# Shaping an antibody interface against ketohydroxyglutarate aldolase

The starting design is an antibody Fv modelled across a strand and adjoining short helix of ketohydroxyglutarate aldolase from Amycolatopsis.

Starting design: VH: QVQLQESGPGLVKPSETLSLTCTVSGFSIGGQFWHWVRQAPGKGLEWLGVIHGPDRYAYNTPFTSRLTISVDTSKNQFSLKLSSVTAADTAVYYCARGQDDAFSHWGQGTLVTVSS VL: EIVLTQSPDFQSVTPKEKVTITCRASQSVAKILHWYQQKPDQSPKLLIKHASELQSGIPSRFSGSGSGTDFTLTINSLEAEDAATYYCQQSLNKNLTFGQGTKLEIK

Target: MEPEHEVIVSVTEEGMARLDRVVADLRAAGLVVREVLGPLGMVTGSVRAGTAATLPDVPGVLDVEYARSYQLPPENGPRERR

Binder residues carry H: (heavy chain) or L: (light chain), and target residues have no prefix. Numbering runs sequentially along each chain rather than following an antibody scheme.

CDR-H3 meets the strand at R34, E35 and V36. H:F33 covers L37 and its neighbours, while H:W47, H:V50 and H:A58 surround P39 and L40 in the helix. H:R56 forms a salt bridge with E65, and L:L92 rests against L19 and D20.

All structures and effects, whether gains, losses or no change, are computed rather than measured. Each round mutates the reference, the best design so far.

## Round 1: H:G98Q

H:G98 in CDR-H3 only grazes E35. What does glutamine do here?

Predicted affinity increases greatly, and the mutant becomes the reference. The pose shifts, with H:Q98 hydrogen-bonding to E35 and lying against L37. Its side chain probably supplies a polar partner that glycine cannot.

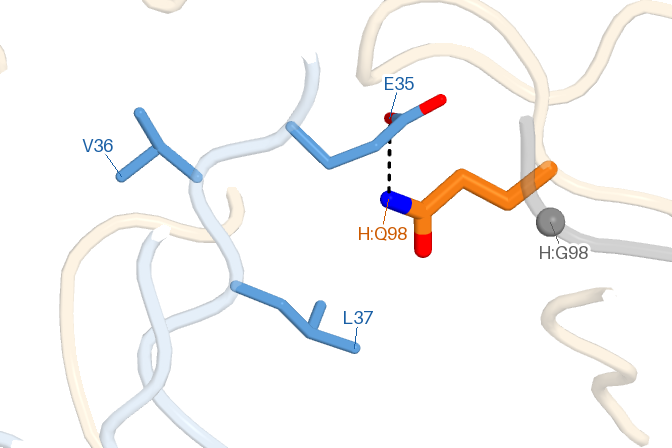
H:G98Q is shown with the old residue gray, the new one orange, and target E35, V36 and L37 blue. Dashes in these pictures mark polar contacts in a single prediction; a bond that most other predictions lack is treated as absent in the text.

## Round 2: L:A30R

L:A30 in CDR-L1 lightly contacts D20. How does arginine fare?

It is predicted to be severely damaging, and no reliable pose emerges. Arginine may be too bulky here, despite the nearby acid.

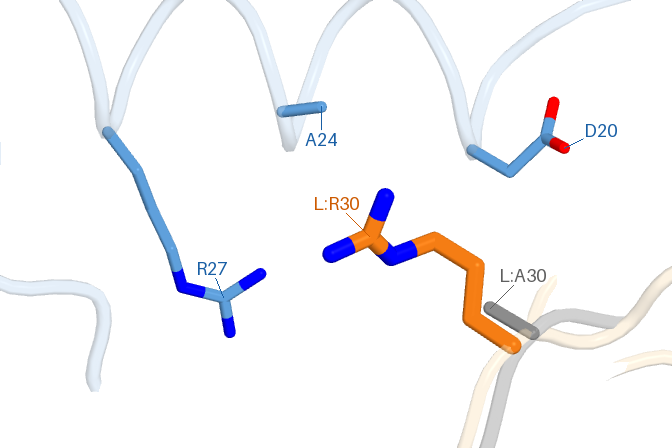
L:A30R appears with target D20, A24 and R27.

## Round 3: H:H52F and H:D100N

H:H52 brushes I8, L40 and M42, while H:D100 makes a backbone hydrogen bond to E35. What follows from mutating both?

The pair is predicted to be beneficial and is carried forward. H:F52 settles against I8 and M42, and H:N100 keeps the backbone bond. Better nonpolar contact or less negative charge near E35 could be responsible.

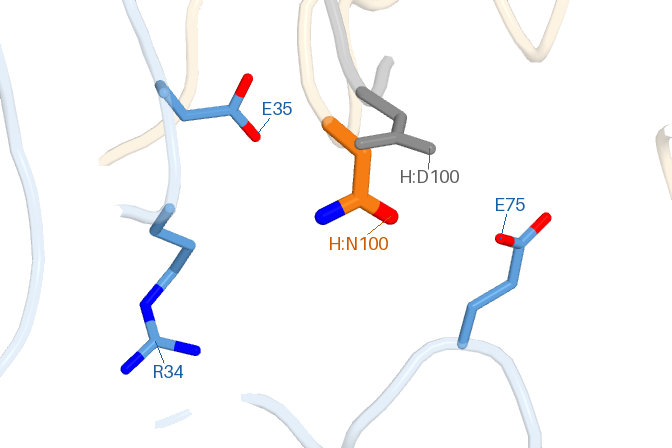
H:D100N is shown with target R34, E35 and E75.

## Round 4: L:Q55H

L:Q55 in CDR-L2 has no lasting target contact. Does histidine matter?

The mutation is predicted to be neutral, so the reference stands. Histidine also finds no steady partner, which likely explains the result.

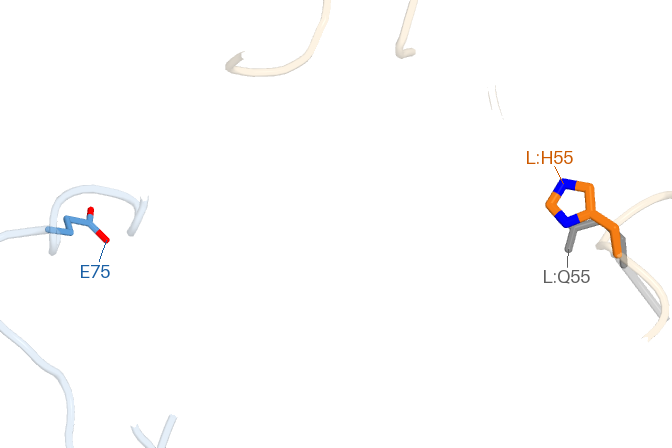
L:Q55H appears with target E75.

## Round 5: L:L96W

L:L96 in CDR-L3 just reaches P39. What happens with tryptophan?

Predicted affinity decreases. The ring contacts L37 and P39, but H:H35 loses L37 and L:S91 loses its backbone hydrogen bond with G38. In this setting, the added bulk seems to cost more than it gains.

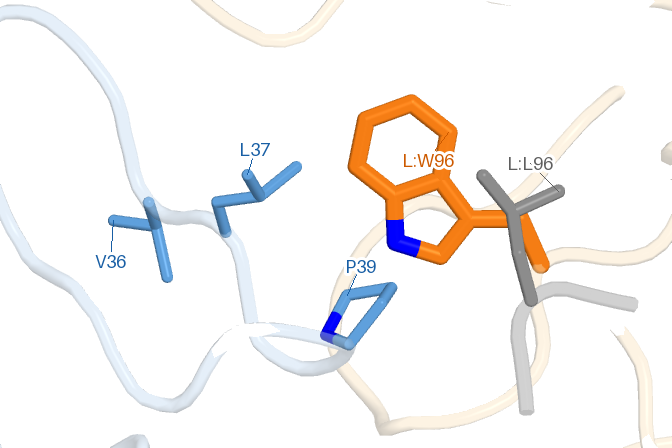
L:L96W is shown with target V36, L37 and P39.

## Round 6: H:Q98A, H:Q99N, H:N100D and L:N93D

H:Q98 and H:N100 hydrogen-bond to E35. H:Q99 skims E35 and E75, and L:N93 skims M16, G38 and P39. How do these replacements compare?

Together they are predicted to weaken binding. H:D100 preserves the backbone bond, but H:A98 cannot replace glutamine's hydrogen bond. That loss is a plausible cause, though it is not isolated.

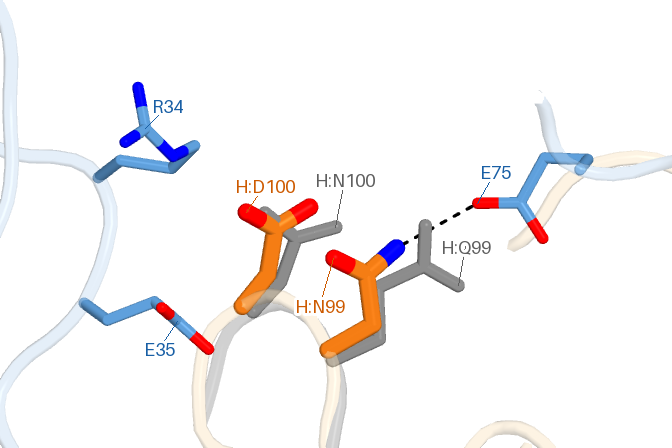
H:N100D and H:Q99N appear with target R34, E35 and E75.

## Round 7: H:G26D, H:Q32A, H:Y57F and L:L96Y

H:G26 has a backbone hydrogen bond to R79, while H:Q32, H:Y57 and L:L96 graze L72, L40 and P39, respectively. What is the net effect?

The set is predicted to be tolerated, leaving the reference unchanged. L:Y96 sits against P39, while H:D26 and H:A32 lack steady contacts. Gains and losses may cancel.

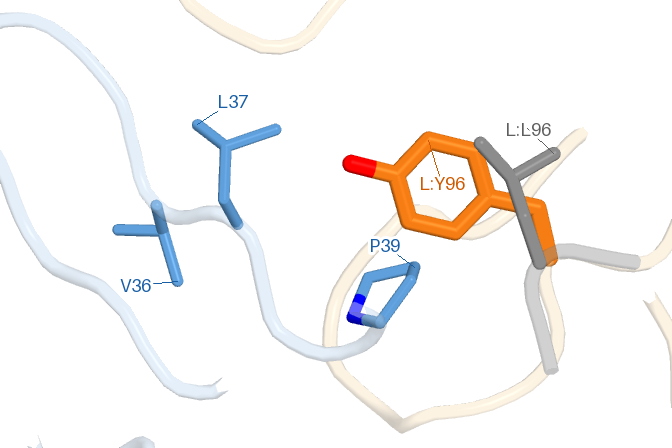
L:L96Y is shown with target V36, L37 and P39.

## Round 8: H:Y57H

H:Y57 in CDR-H2 makes only glancing contact with L40. What does histidine change?

Predicted affinity stays about level, and tyrosine is retained. Histidine meets L40 just as lightly, suggesting that neither ring contributes much.

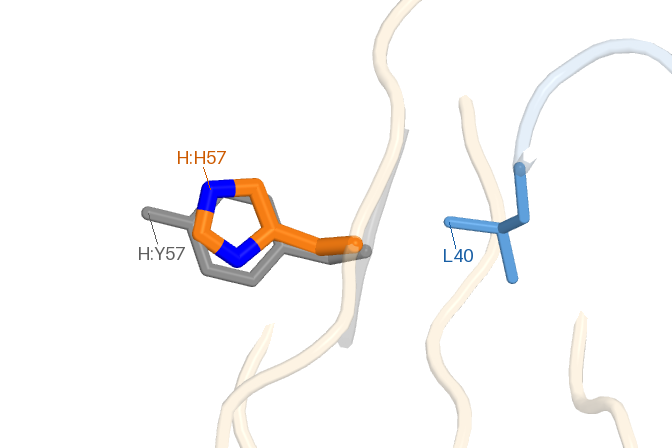
H:Y57H appears with target L40.

## Round 9: H:F33L, H:G53N, L:N93G and L:L96W

H:F33 spans E35, L37, L40, M42 and T44. H:G53 has no steady partner, and both light-chain residues brush P39. How does this combination fare?

It is predicted to be advantageous and becomes the reference. H:L33 keeps E35 and L37, L:W96 leans on P39, and H:N53 and L:G93 make little or no contact. Tryptophan alone is deleterious in round 5, so the smaller H:L33 or flexible L:G93 may help accommodate it.

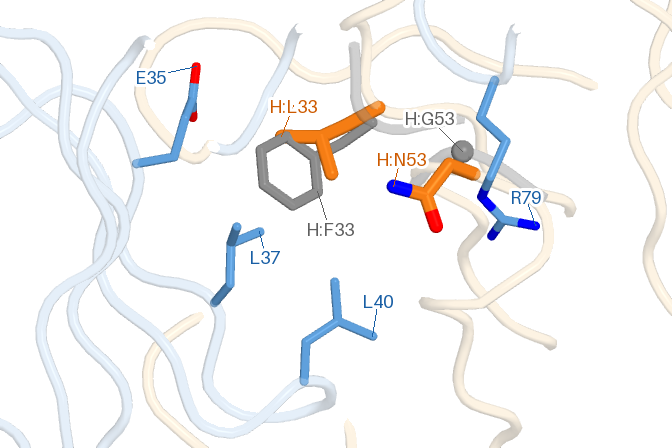
H:F33L and H:G53N appear with target E35, L37, L40 and R79, with the old binder overlaid on the new pose.

## Round 10: H:G31Q, H:V50P, H:F52E and H:Y57W

H:V50 contacts L40, H:F52 contacts M42, H:Y57 grazes L40, and H:G31 has no regular partner. What do these mutations bring?

They are predicted to be strongly deleterious, with no dependable pose. Proline might distort CDR-H2, and glutamate might suit the nonpolar patch poorly, but the causes cannot be separated.

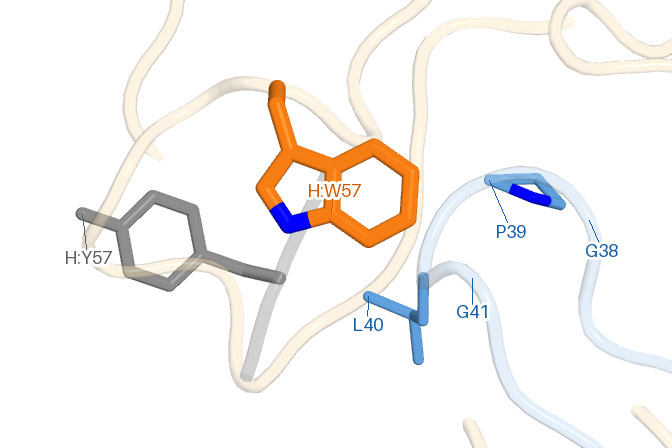
H:Y57W is overlaid on the earlier pose beside target G38, P39, L40 and G41.

## Round 11: H:G31D, H:V50L, H:D101M and L:G93R

H:D101 hydrogen-bonds to E35 and the V36 backbone. H:V50 meets L40, L:G93 skims G38 and P39, and H:G31 lacks steady contact. What happens when all change?

Predicted affinity decreases sharply. The antibody adopts a different pose, with H:M101 against E6, V7, I8 and A67, and L:R93 bonded to the R34 backbone. Methionine's side chain cannot reproduce aspartate's hydrogen bonding, which may release the original grip.

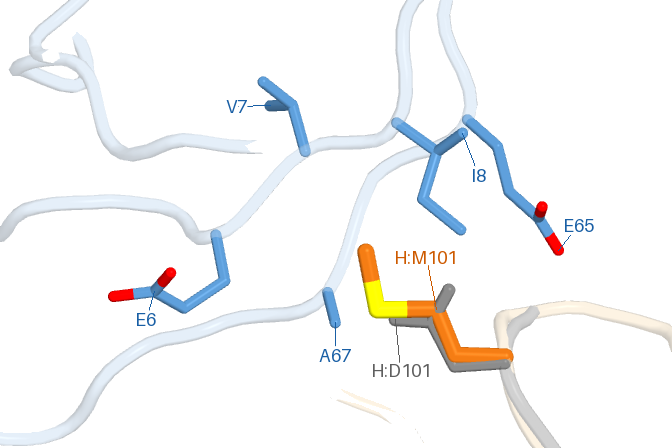
H:D101M appears with target E6, V7, I8, E65 and A67, with the old binder overlaid on the new pose.

## Round 12: H:V50F, H:Q98R, H:D101Y and L:W96Y

H:Q98 and H:D101 hold the strand at E35 and V36, while H:V50 and L:W96 contact L40 and P39. How do the substitutes perform?

They are predicted to weaken binding greatly, and the antibody cannot be placed reliably. Enlarging both strand-binding residues probably disrupts their hydrogen bonds, although the other mutations may contribute.

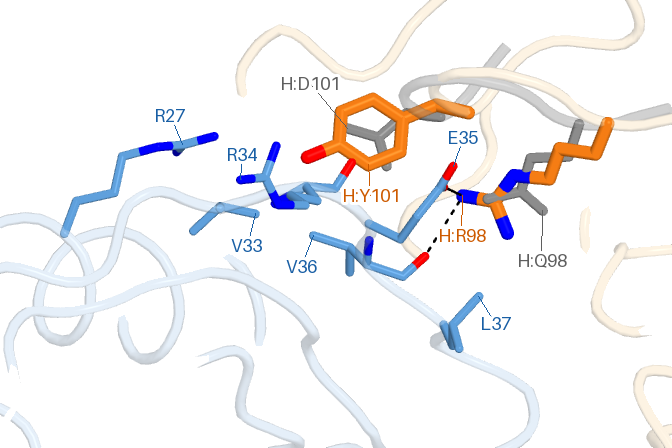
H:D101Y and H:Q98R are shown with target R27 and V33 through L37.

## Round 13: H:G31N, H:V50L, H:D55N and L:I32F

H:V50 rests on L40 and L:I32 on V36, while H:G31 and H:D55 have no stable contacts. What does this set do?

It is predicted to strengthen binding, and all four mutations enter the reference. H:L50 reaches both P39 and L40, L:F32 keeps V36, and L:A30 now lies against D20. Fuller nonpolar packing is a reasonable explanation, though no single mutation can be credited.

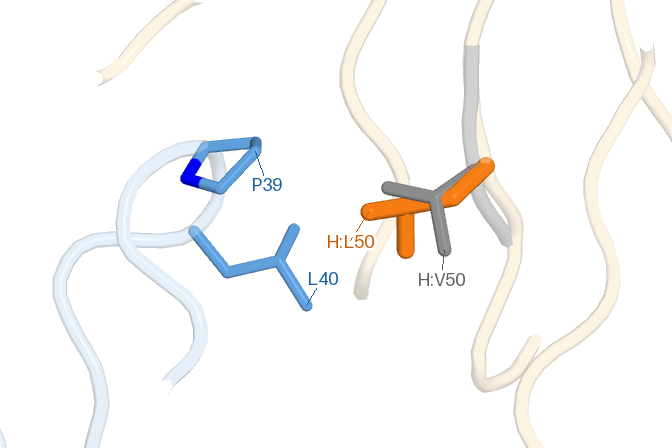
H:V50L appears with target P39 and L40.

## Round 14: H:Q98K

H:Q98 lies against E35 and hydrogen-bonds to it. How does lysine compare?

Lysine is predicted to be highly damaging, even though it forms a salt bridge with E35. The contacts do not explain this. Possibly, stripping water from the charge costs more than the bridge repays.

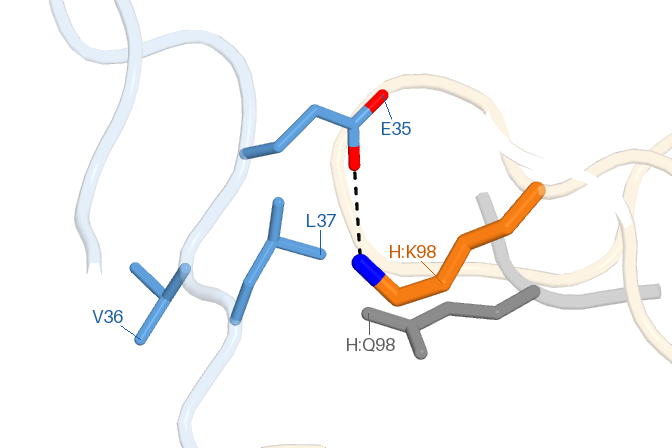
H:Q98K is shown with target E35, V36 and L37.

## Round 15: H:F52K

H:F52 now only brushes I8 and L40. What does lysine do here?

It is predicted to be tolerated but does not displace the reference. H:K52 has no steady contact, suggesting that the ring is dispensable in this design.

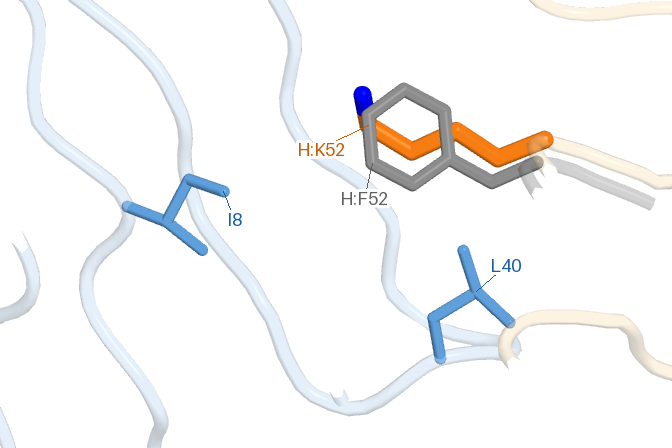
H:F52K appears with target I8 and L40.

## Round 16: H:N31G and H:N100D

H:N31 lacks a regular partner, and H:N100 makes a backbone hydrogen bond to E35. What if both revert?

The effect is predicted to be neutral, and both asparagines stay. The pose shifts, H:G31 grazes L72, and H:D100 keeps the bond despite like charge nearby. A backbone interaction probably accepts either side chain.

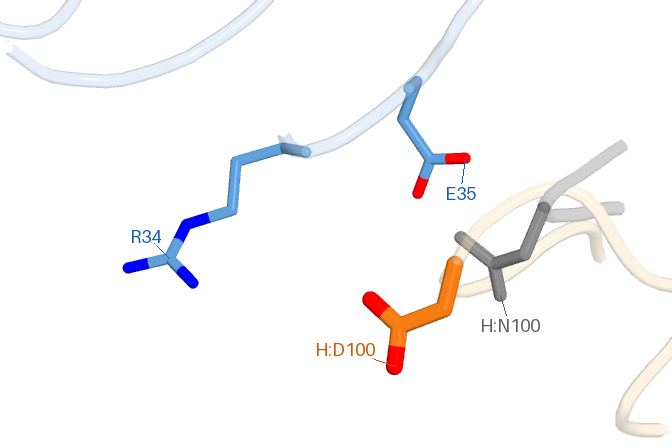
H:N100D is shown with target R34 and E35.

## Round 17: H:L33I, H:D101K, L:F32I and L:L92D

H:L33 contacts E35 and L37, H:D101 bonds to E35 and V36, L:F32 meets V36, and L:L92 covers L19 and D20. What follows from replacing them?

Predicted affinity decreases steeply, and no trustworthy pose remains. Losing aspartate's hydrogen bonding or placing an acid beside D20 could each contribute.

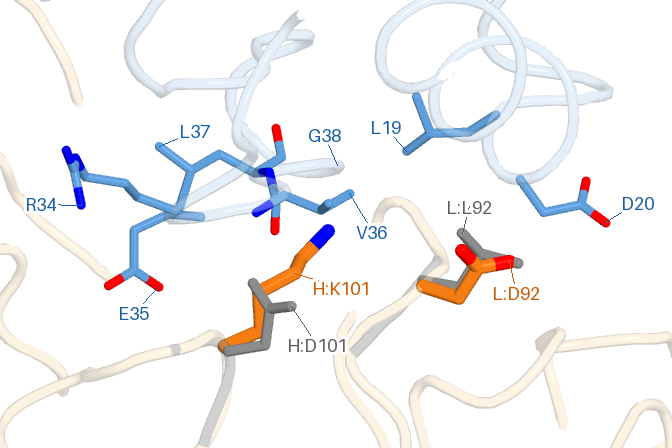
H:D101K and L:L92D are overlaid on the earlier pose beside target L19, D20 and R34 through G38.

## What the target wants

The round 13 design is the best overall, with predicted affinity far above the start.

Final design: VH: QVQLQESGPGLVKPSETLSLTCTVSGFSIGNQLWHWVRQAPGKGLEWLGLIFNPNRYAYNTPFTSRLTISVDTSKNQFSLKLSSVTAADTAVYYCARQQNDAFSHWGQGTLVTVSS VL: EIVLTQSPDFQSVTPKEKVTITCRASQSVAKFLHWYQQKPDQSPKLLIKHASELQSGIPSRFSGSGSGTDFTLTINSLEAEDAATYYCQQSLGKNWTFGQGTKLEIK

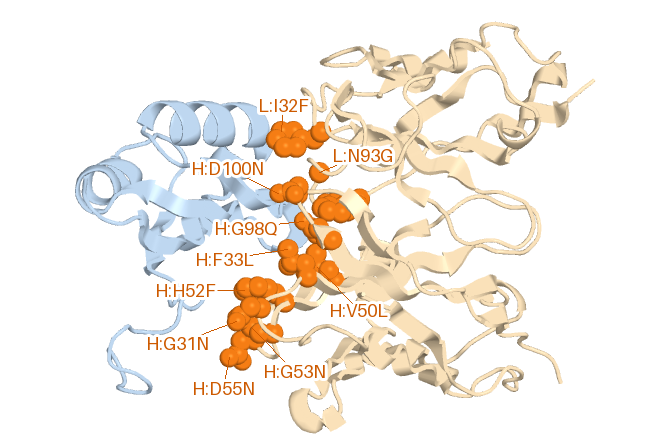
The final complex shows the target in pale blue and the binder in pale orange, with side chains that differ from the start as orange spheres.

The predictions favor hydrogen bonds along E35 and V36. Neutral H:Q98 has the clearest support, while H:100 accepts asparagine or aspartate. H:D101 appears worth preserving, since every set replacing it is strongly deleterious, although it is never mutated alone.

Around V36, L37, P39 and L40, they favor fitted nonpolar side chains: H:L33, H:W47, H:L50, L:F32 and, with suitable accompanying mutations, L:W96. H:R56 pairs with E65, and L:L92 covers L19 and D20. H:57, L:55 and, in the final setting, H:52 allow some variation.

The predictions argue against adding a positive charge merely because a target acid is close, as at H:98 or L:30, and against extra bulk that sacrifices existing hydrogen bonds.